# Shaping a minibinder against an N-acetyltransferase

The target is an N-acetyltransferase from Ornithinimicrobium, possibly one domain of it: MSEPQIVHHPDHKRWEAMVGEGQDARSVGFLSYEMRGDVMDMQHTVVDPAMRGHGLGGRLVEAGLQHARAEGLRVRPTCPFIPPYMAQHPEHLDLLEGAPKVGESDG

The starting binder is a 94-residue miniprotein: SSQELRNFVREFFGDDKEVMKVLREIPAGGQKEAIKVLVDFFRKAKADGGKNAEKDFMDLLSKLNKIPMSYSAAETLNAINWPIYEKFVLAARQ

Backbone model:
Amino acid sequence: MSEPQIVHHPDHKRWEAMVGEGQDARSVGFLSYEMRGDVMDMQHTVVDPAMRGHGLGGRLVEAGLQHARAEGLRVRPTCPFIPPYMAQHPEHLDLLEGAPKVGESDG
Amino acid sequence: SSQELRNFVREFFGDDKEVMKVLREIPAGGQKEAIKVLVDFFRKAKADGGKNAEKDFMDLLSKLNKIPMSYSAAETLNAINWPIYEKFVLAARQ
């Protein structure tokens, strides 16, 4: 199987894209973050250019955004790759730090 | 300087044509700032034998994030950042 897998390493505050299995597994990209209270500050996304055309940057960002939603976190898009991704995937815009909450308590 | 960056790239990556091609494609609008940040990284990595390479690489990425540039210029720099990460961070994890 040559399809990359996205693995979360919370102890190292990153998602990592891996190809291969066992002793042949190797990293082909990562997204790193810092936690600042309930804000996940998504800082860096770096992908092996040989993986161009596989959408790994977007897959890494999506993994981080899905985690933030599942855990009730807000997102700070420090990595400049993230705002263009979220513009193309507007269902995540309510995760932005400072975004208005979509809530029925407001009326 | 541009020549200093090319010398470091040749020293650390040899005659890797893809890395050298990307260096020549760095856009003029952010070129001097990006070159300085990269040169500073390589100079420090050479001086300390890569002792602090992972921290220094993350600092490099943070400094590059602050340079005003187009999205396509940022993508070009990302293509250089992976070989640096692979050589100075991944390969050094032993």

The site spans target strands carrying Arg14, Glu16, Phe30, His44 and Val46, and loops carrying Asp48, Pro49 and Pro80. The binder meets this mix of charged and nonpolar surface with helices 4 and 5. Every structure and outcome here comes from computer prediction, without laboratory measurement.

## N65Q

What does a slightly longer amide do in helix 4? The calculation favors it, and N65Q is carried forward. Like the asparagine before it, Gln65 hydrogen bonds to the target's His44 and the backbone of its Gln43, but it also rests against target Pro80. The extra methylene probably adds reach while preserving the polar chemistry.

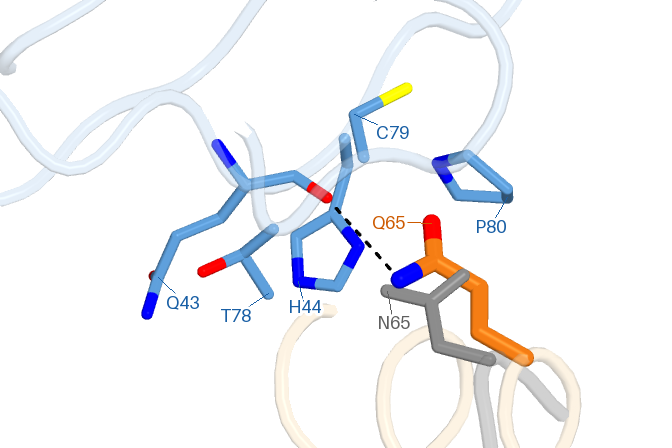
N65Q beside target Gln43, His44 and Pro80, with the old side chain gray, the new one orange and target residues blue. Dashes in these pictures mark polar contacts in a single prediction; the text follows the consensus of the predictions, so the two can differ.

## E54D/L90F

How does a shorter acid in helix 4 fare alongside an aromatic ring in helix 5? The pair is strongly disfavored, and the model cannot place the binder reliably. Previously, Glu54 formed a salt bridge with target Arg14, and Leu90 lay against target Ser27. Aspartate may fall short or phenylalanine may crowd its neighbor; either could be responsible.

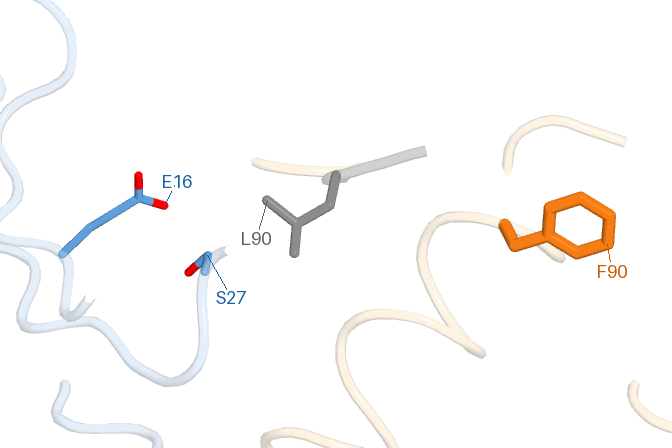
L90F near target Glu16 and Ser27, laid onto the earlier pose.

## M58L/Q65F

Can helix 4 take leucine and phenylalanine here? The calculation disfavors them heavily, leaving the binding arrangement uncertain. Met58 had touched the target's Phe30 and Ser32, with a backbone hydrogen bond to its His44. Leucine is shorter and branched, while phenylalanine cannot make the side-chain hydrogen bonds of Gln65. Both changes could contribute.

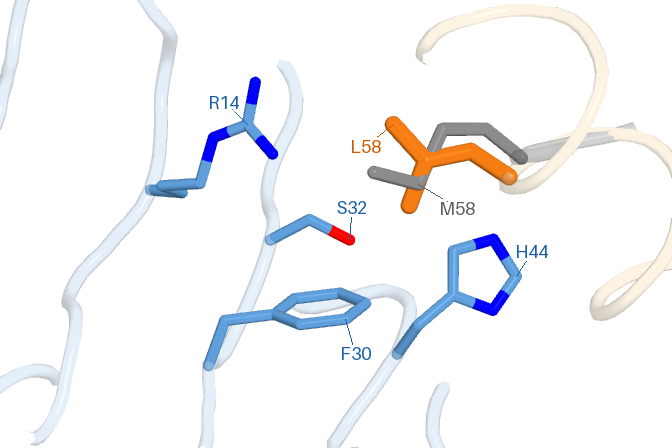
M58L among target Arg14, Phe30, Ser32 and His44, laid onto the earlier pose.

## Y71F/Y85E

What happens when both of these helix 5 tyrosines are replaced? The design is sharply disfavored, with no dependable docking. Tyr71 had leaned on target Phe81, and Tyr85 had covered target Phe30 while hydrogen bonding to target Glu16. Y71F keeps its ring, whereas Y85E puts an acid near another acid, making it the likelier, though unproven, cause.

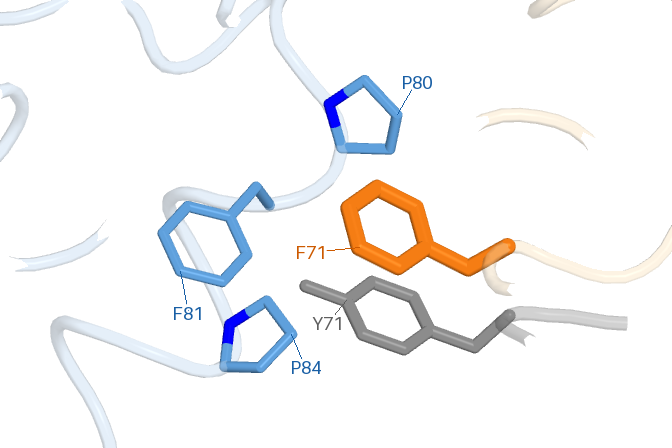
Y71F near target Pro80, Phe81 and Pro84, laid onto the earlier pose.

## Y85S

Is a small hydroxyl side chain enough at binder position 85? Serine is strongly disfavored, and this single replacement leaves the model unsure where the binder sits. It presumably can neither cover the target's Phe30 nor carry its hydroxyl out to the target's Glu16, as tyrosine did.

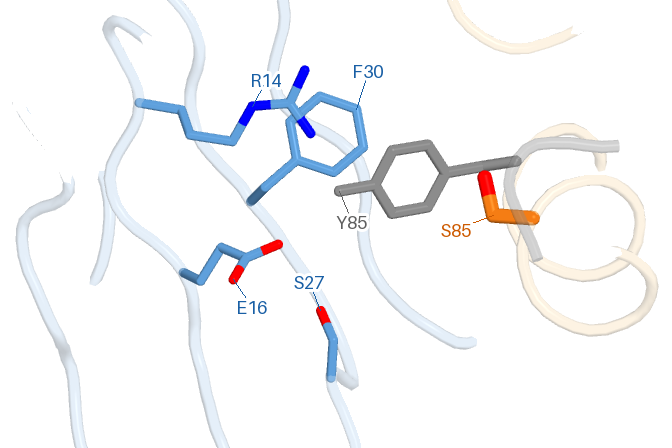
Y85S with target Arg14, Glu16, Ser27 and Phe30.

## A79P/Y85I

How does helix 5 respond to a proline and an isoleucine? The calculation disfavors the combination by a wide margin and finds no trustworthy complex. Ala79 only grazed target Pro49, but proline can disrupt a helix. Isoleucine offers nonpolar bulk without the ring and hydroxyl that Tyr85 presented to target Phe30 and Glu16. The two effects cannot be separated.

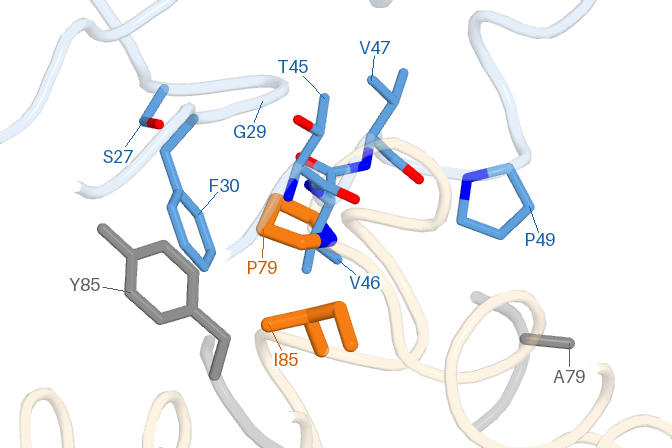
A79P/Y85I with target residues including Phe30, Val46 and Pro49, laid onto the earlier pose.

## L90E

Does a charge suit the far end of helix 5? The replacement is disfavored. Leu90 sat against target Ser27, whereas Glu90 keeps no consistent hold on the target. Glutamate likely prefers water to this small contact patch.

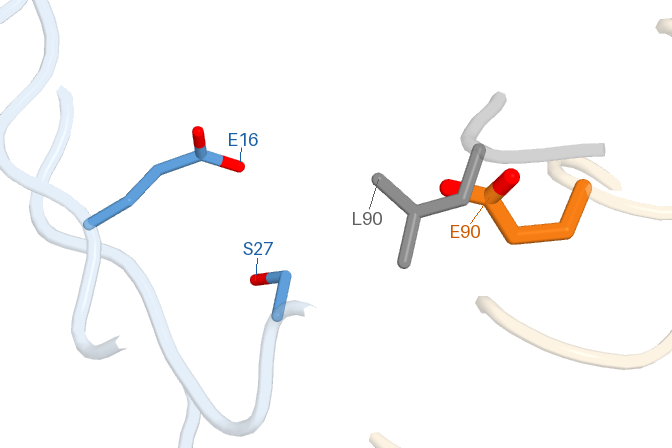
L90E near target Glu16 and Ser27.

## M58F/S62D

What comes of placing a ring and an acid one turn apart in helix 4? This pair is favored and joins N65Q in the best design so far. Phe58 keeps methionine's contact with target Phe30 and now lies against target Arg14, giving up the contacts with Ser32 and His44. Asp62 hydrogen bonds to target His44, as serine did. Elsewhere, binder Glu86 no longer sits close to the like-charged target Asp48.

Aromatic rings pair well with arginine, and a carboxylate is a good hydrogen bond acceptor for histidine, so either replacement might supply the gain.

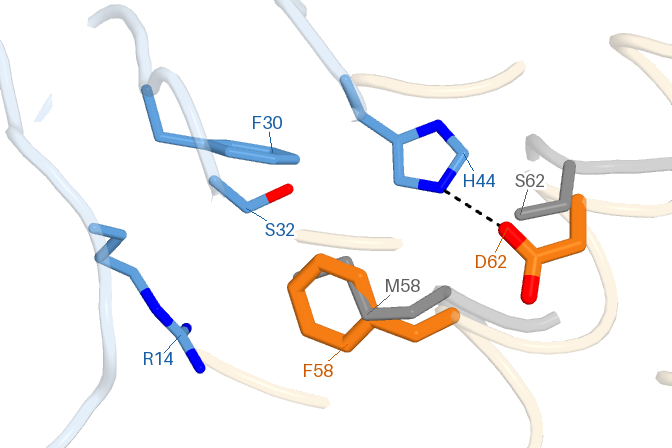
M58F/S62D with target Arg14, Phe30, Ser32 and His44.

## E75D/W82K

Will helix 5 accept a shorter acid together with a lysine? The calculation strongly disfavors this design and yields no convincing placement. Glu75 had touched target Phe81. Trp82 had spread across the target's Ser27 through Phe30 and Val46 through Pro49, hydrogen bonding to Asp48. A slender, charged lysine seems a poor substitute for that broad ring, although E75D may share responsibility.

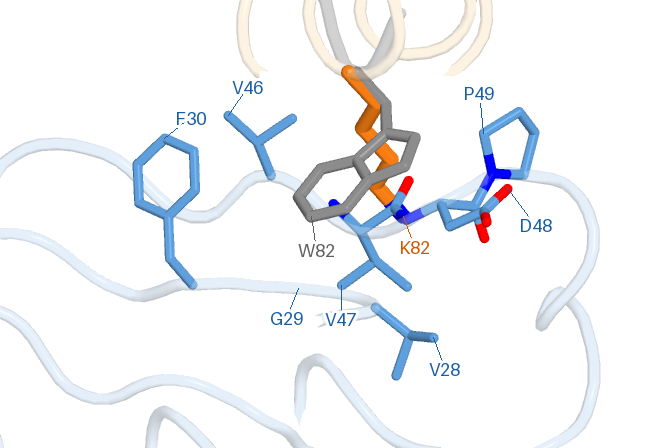
W82K with target Val28 through Phe30 and Val46 through Pro49, laid onto the earlier pose.

## F58I/Q65Y

What if helix 4 trades its ring at 58 for one at 65? The exchange is heavily disfavored. Ile58 loses phenylalanine's contacts with target Arg14 and Phe30, only brushing Ser32 and His44. Tyr65 merely skims target His44, without glutamine's hydrogen bonds or its contact with target Pro80. Binder Trp82 also leaves target Phe30. Both new side chains appear to fit poorly.

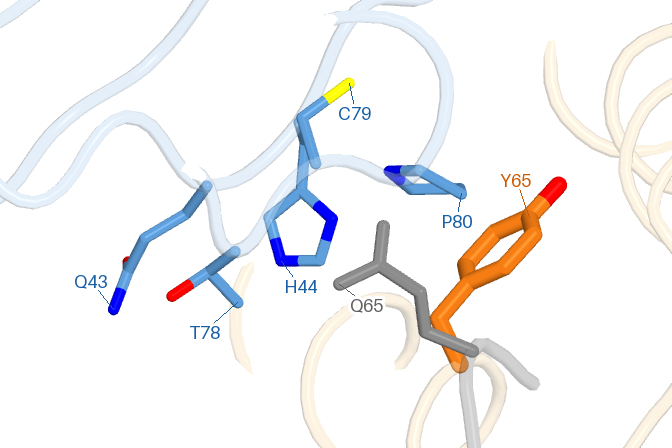
Q65Y beside target Gln43, His44 and Pro80.

## Y85F

What does removing just the hydroxyl of binder Tyr85 do? The calculation disfavors it, though less than it did serine. Phe85 still covers target Phe30, but the hydrogen bonds that tyrosine makes to target Arg14 and Glu16 in the best design so far are gone. Binder Phe58 also loses touch with Arg14. The ring seems to do much of the work, with the hydroxyl adding to it.

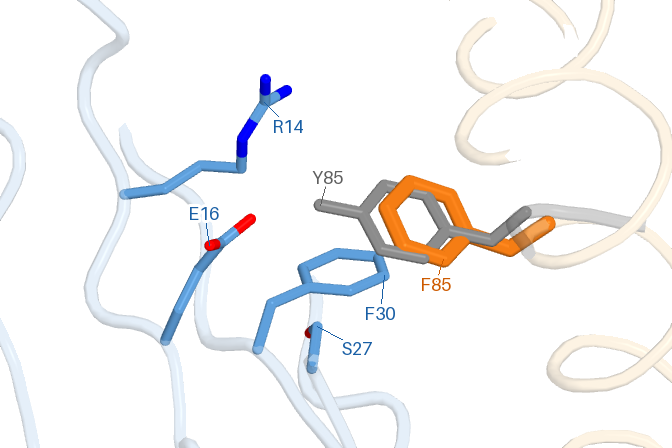
Y85F with target Arg14, Glu16, Ser27 and Phe30.

## N78F/A79V

Is there room for more nonpolar bulk midway along helix 5? These replacements are disfavored by a large margin. Asn78 lay against target Val46, but Phe78 finds no lasting partner; Val79 touches target Pro49 as alanine did. In helix 4, Glu54 and Phe58 lose target Arg14, and Gln65 loses its hydrogen bond to target His44. The added bulk may disturb how both helices sit.

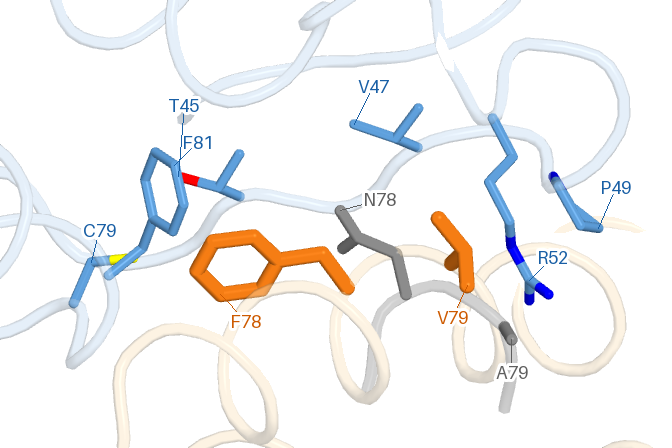
N78F/A79V with target residues including Val47, Pro49 and Phe81, the old binder laid onto the new pose.

## V9A/P83Y

What follows from an alanine in helix 1 and a tyrosine in helix 5? The calculation favors them, and both enter the best design so far. Binder position 9 stays off the target either way. Pro83 had no regular contact, whereas Tyr83 lies against target Pro49. The gain comes despite Gln65 losing its hydrogen bond to target His44 and Trp82 leaving target Phe30.

Tyrosine rings stack well on proline, and removing the binder's own proline may steady its helix. P83Y is thus the more plausible contributor, but it is not tested alone.

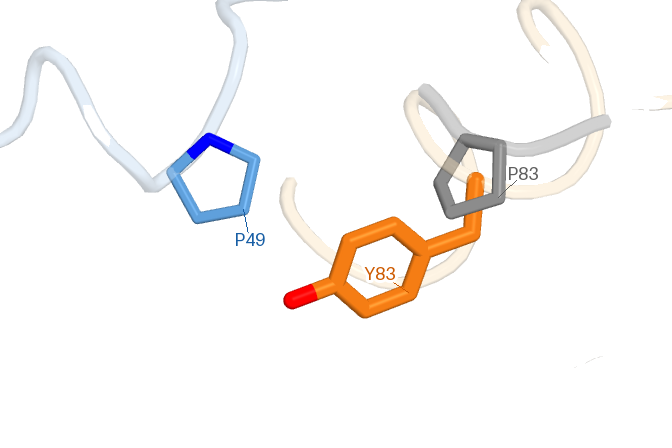
P83Y beside target Pro49.

## A73L/W82F

How do a larger aliphatic residue and a smaller aromatic one fare in helix 5? They are strongly disfavored, and the binder's position becomes uncertain. Ala73 had no persistent target contact, while Trp82 bridged the target's Ser27 through Gly29 and Val46 through Pro49. Shrinking that ring is the natural suspect, though leucine could also affect the binder's fold.

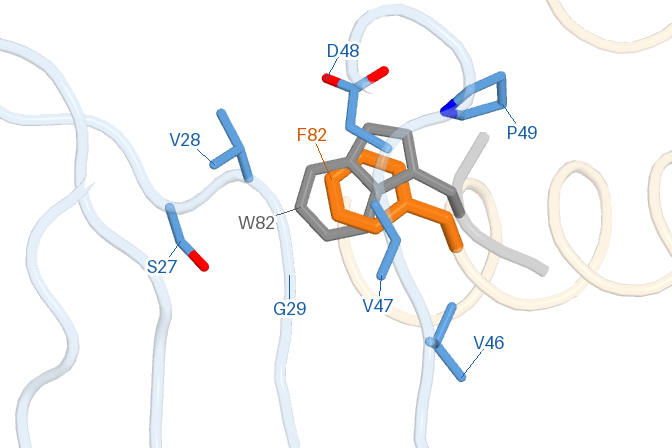
W82F with target Ser27 through Gly29 and Val46 through Pro49.

## V22T

Does a polar residue of similar shape matter in helix 2? The calculation is essentially indifferent, so Val22 stays. Neither valine nor threonine engages the target steadily, which fits the unchanged result.

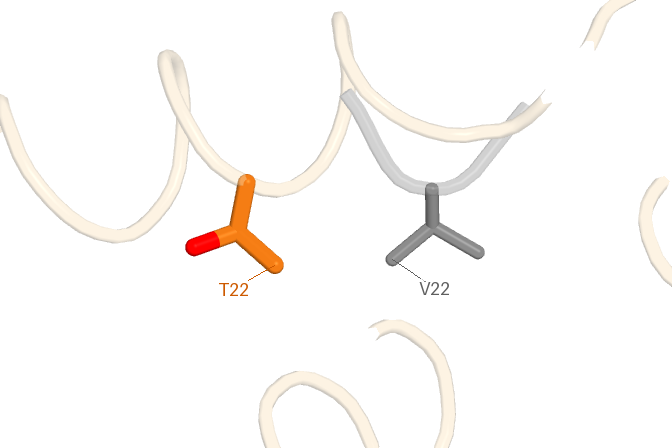
V22T, with the old binder laid onto the new pose and no target residue close enough to draw.

## W82F

What does phenylalanine at binder position 82 do by itself? It is strongly disfavored even alone. Phe82 retains contact with the target's Val28 and Val46 through Pro49, but loses Ser27, Gly29 and the hydrogen bond to Asp48.

The binder shifts: its Tyr71 and Glu75 pick up target Arg52, and Tyr85 bonds to target Ser27, while Glu54 and Phe58 lose target Arg14 and Phe57 loses target Phe30. Tryptophan's breadth and ring NH apparently hold the whole binder in register.

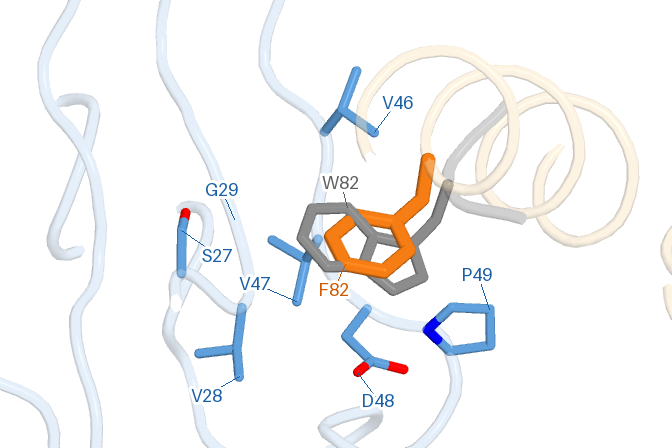
W82F on its own, with target Ser27 through Gly29 and Val46 through Pro49.

## D62R/N81F

What about reversing a charge in helix 4 while adding a ring to helix 5? The calculation disfavors this pair sharply. Asp62 hydrogen bonded to target His44, whereas Arg62 makes only glancing contact with the target's Glu34, Gln43 and His44. Phe81 meets target Val46 more fully than asparagine did, yet binder Trp82 loses its hydrogen bond to target Asp48. The added packing seems not to repay the lost polar contacts.

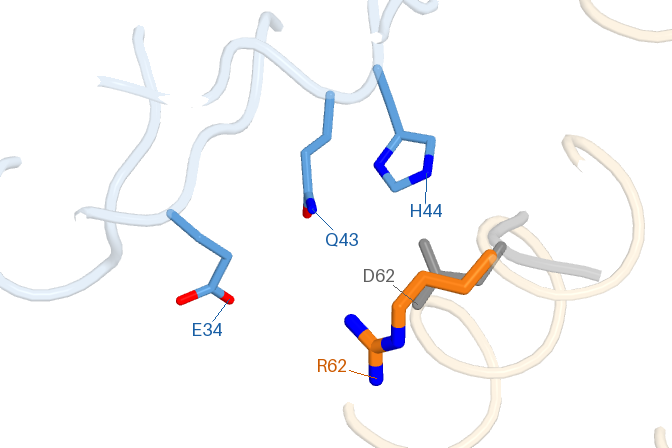
D62R near target Glu34, Gln43 and His44.

## What this target asks of a binder

The best design overall carries V9A/M58F/S62D/N65Q/P83Y: SSQELRNFAREFFGDDKEVMKVLREIPAGGQKEAIKVLVDFFRKAKADGGKNAEKDFFDLLDKLQKIPMSYSAAETLNAINWYIYEKFVLAARQ

It is far more favored than the start, with a confidently predicted interface, though real binding remains untested.

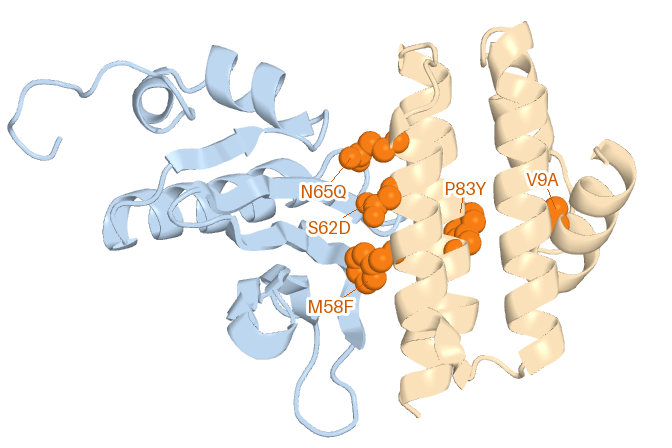
The final complex, with the target pale blue, the binder pale orange and side chains that differ from the start as orange spheres.

On helix 5, the predictions favor tryptophan at 82, spanning target Ser27 through Gly29 and Val46 through Pro49 and bonding to Asp48. They favor tyrosine at 85 over target Phe30, although its hydrogen bonds vary between models and are absent from the final one. Leucine suits position 90 beside target Ser27. Tyr83 and Ala79 meet target Pro49, and Asn78 bonds to the backbone of target Val47.

On helix 4, the favored design uses Phe57, Phe58 and Leu61 to cover target Phe30, with Phe58 and Glu54 engaging target Arg14. It places a short hydrogen-bonding side chain, Asp62, at target His44, and a long amide, Gln65, between the backbone of target Gln43 and Pro80.

Single replacements argue against shrinking the binder's Trp82, stripping the ring or hydroxyl from Tyr85, and putting an acid at 90. More tentatively, since they appear only in pairs, the predictions also disfavor branched aliphatic residues at 58, arginine at 62, aromatic rings at 65, and extra bulk or proline around 78 and 79.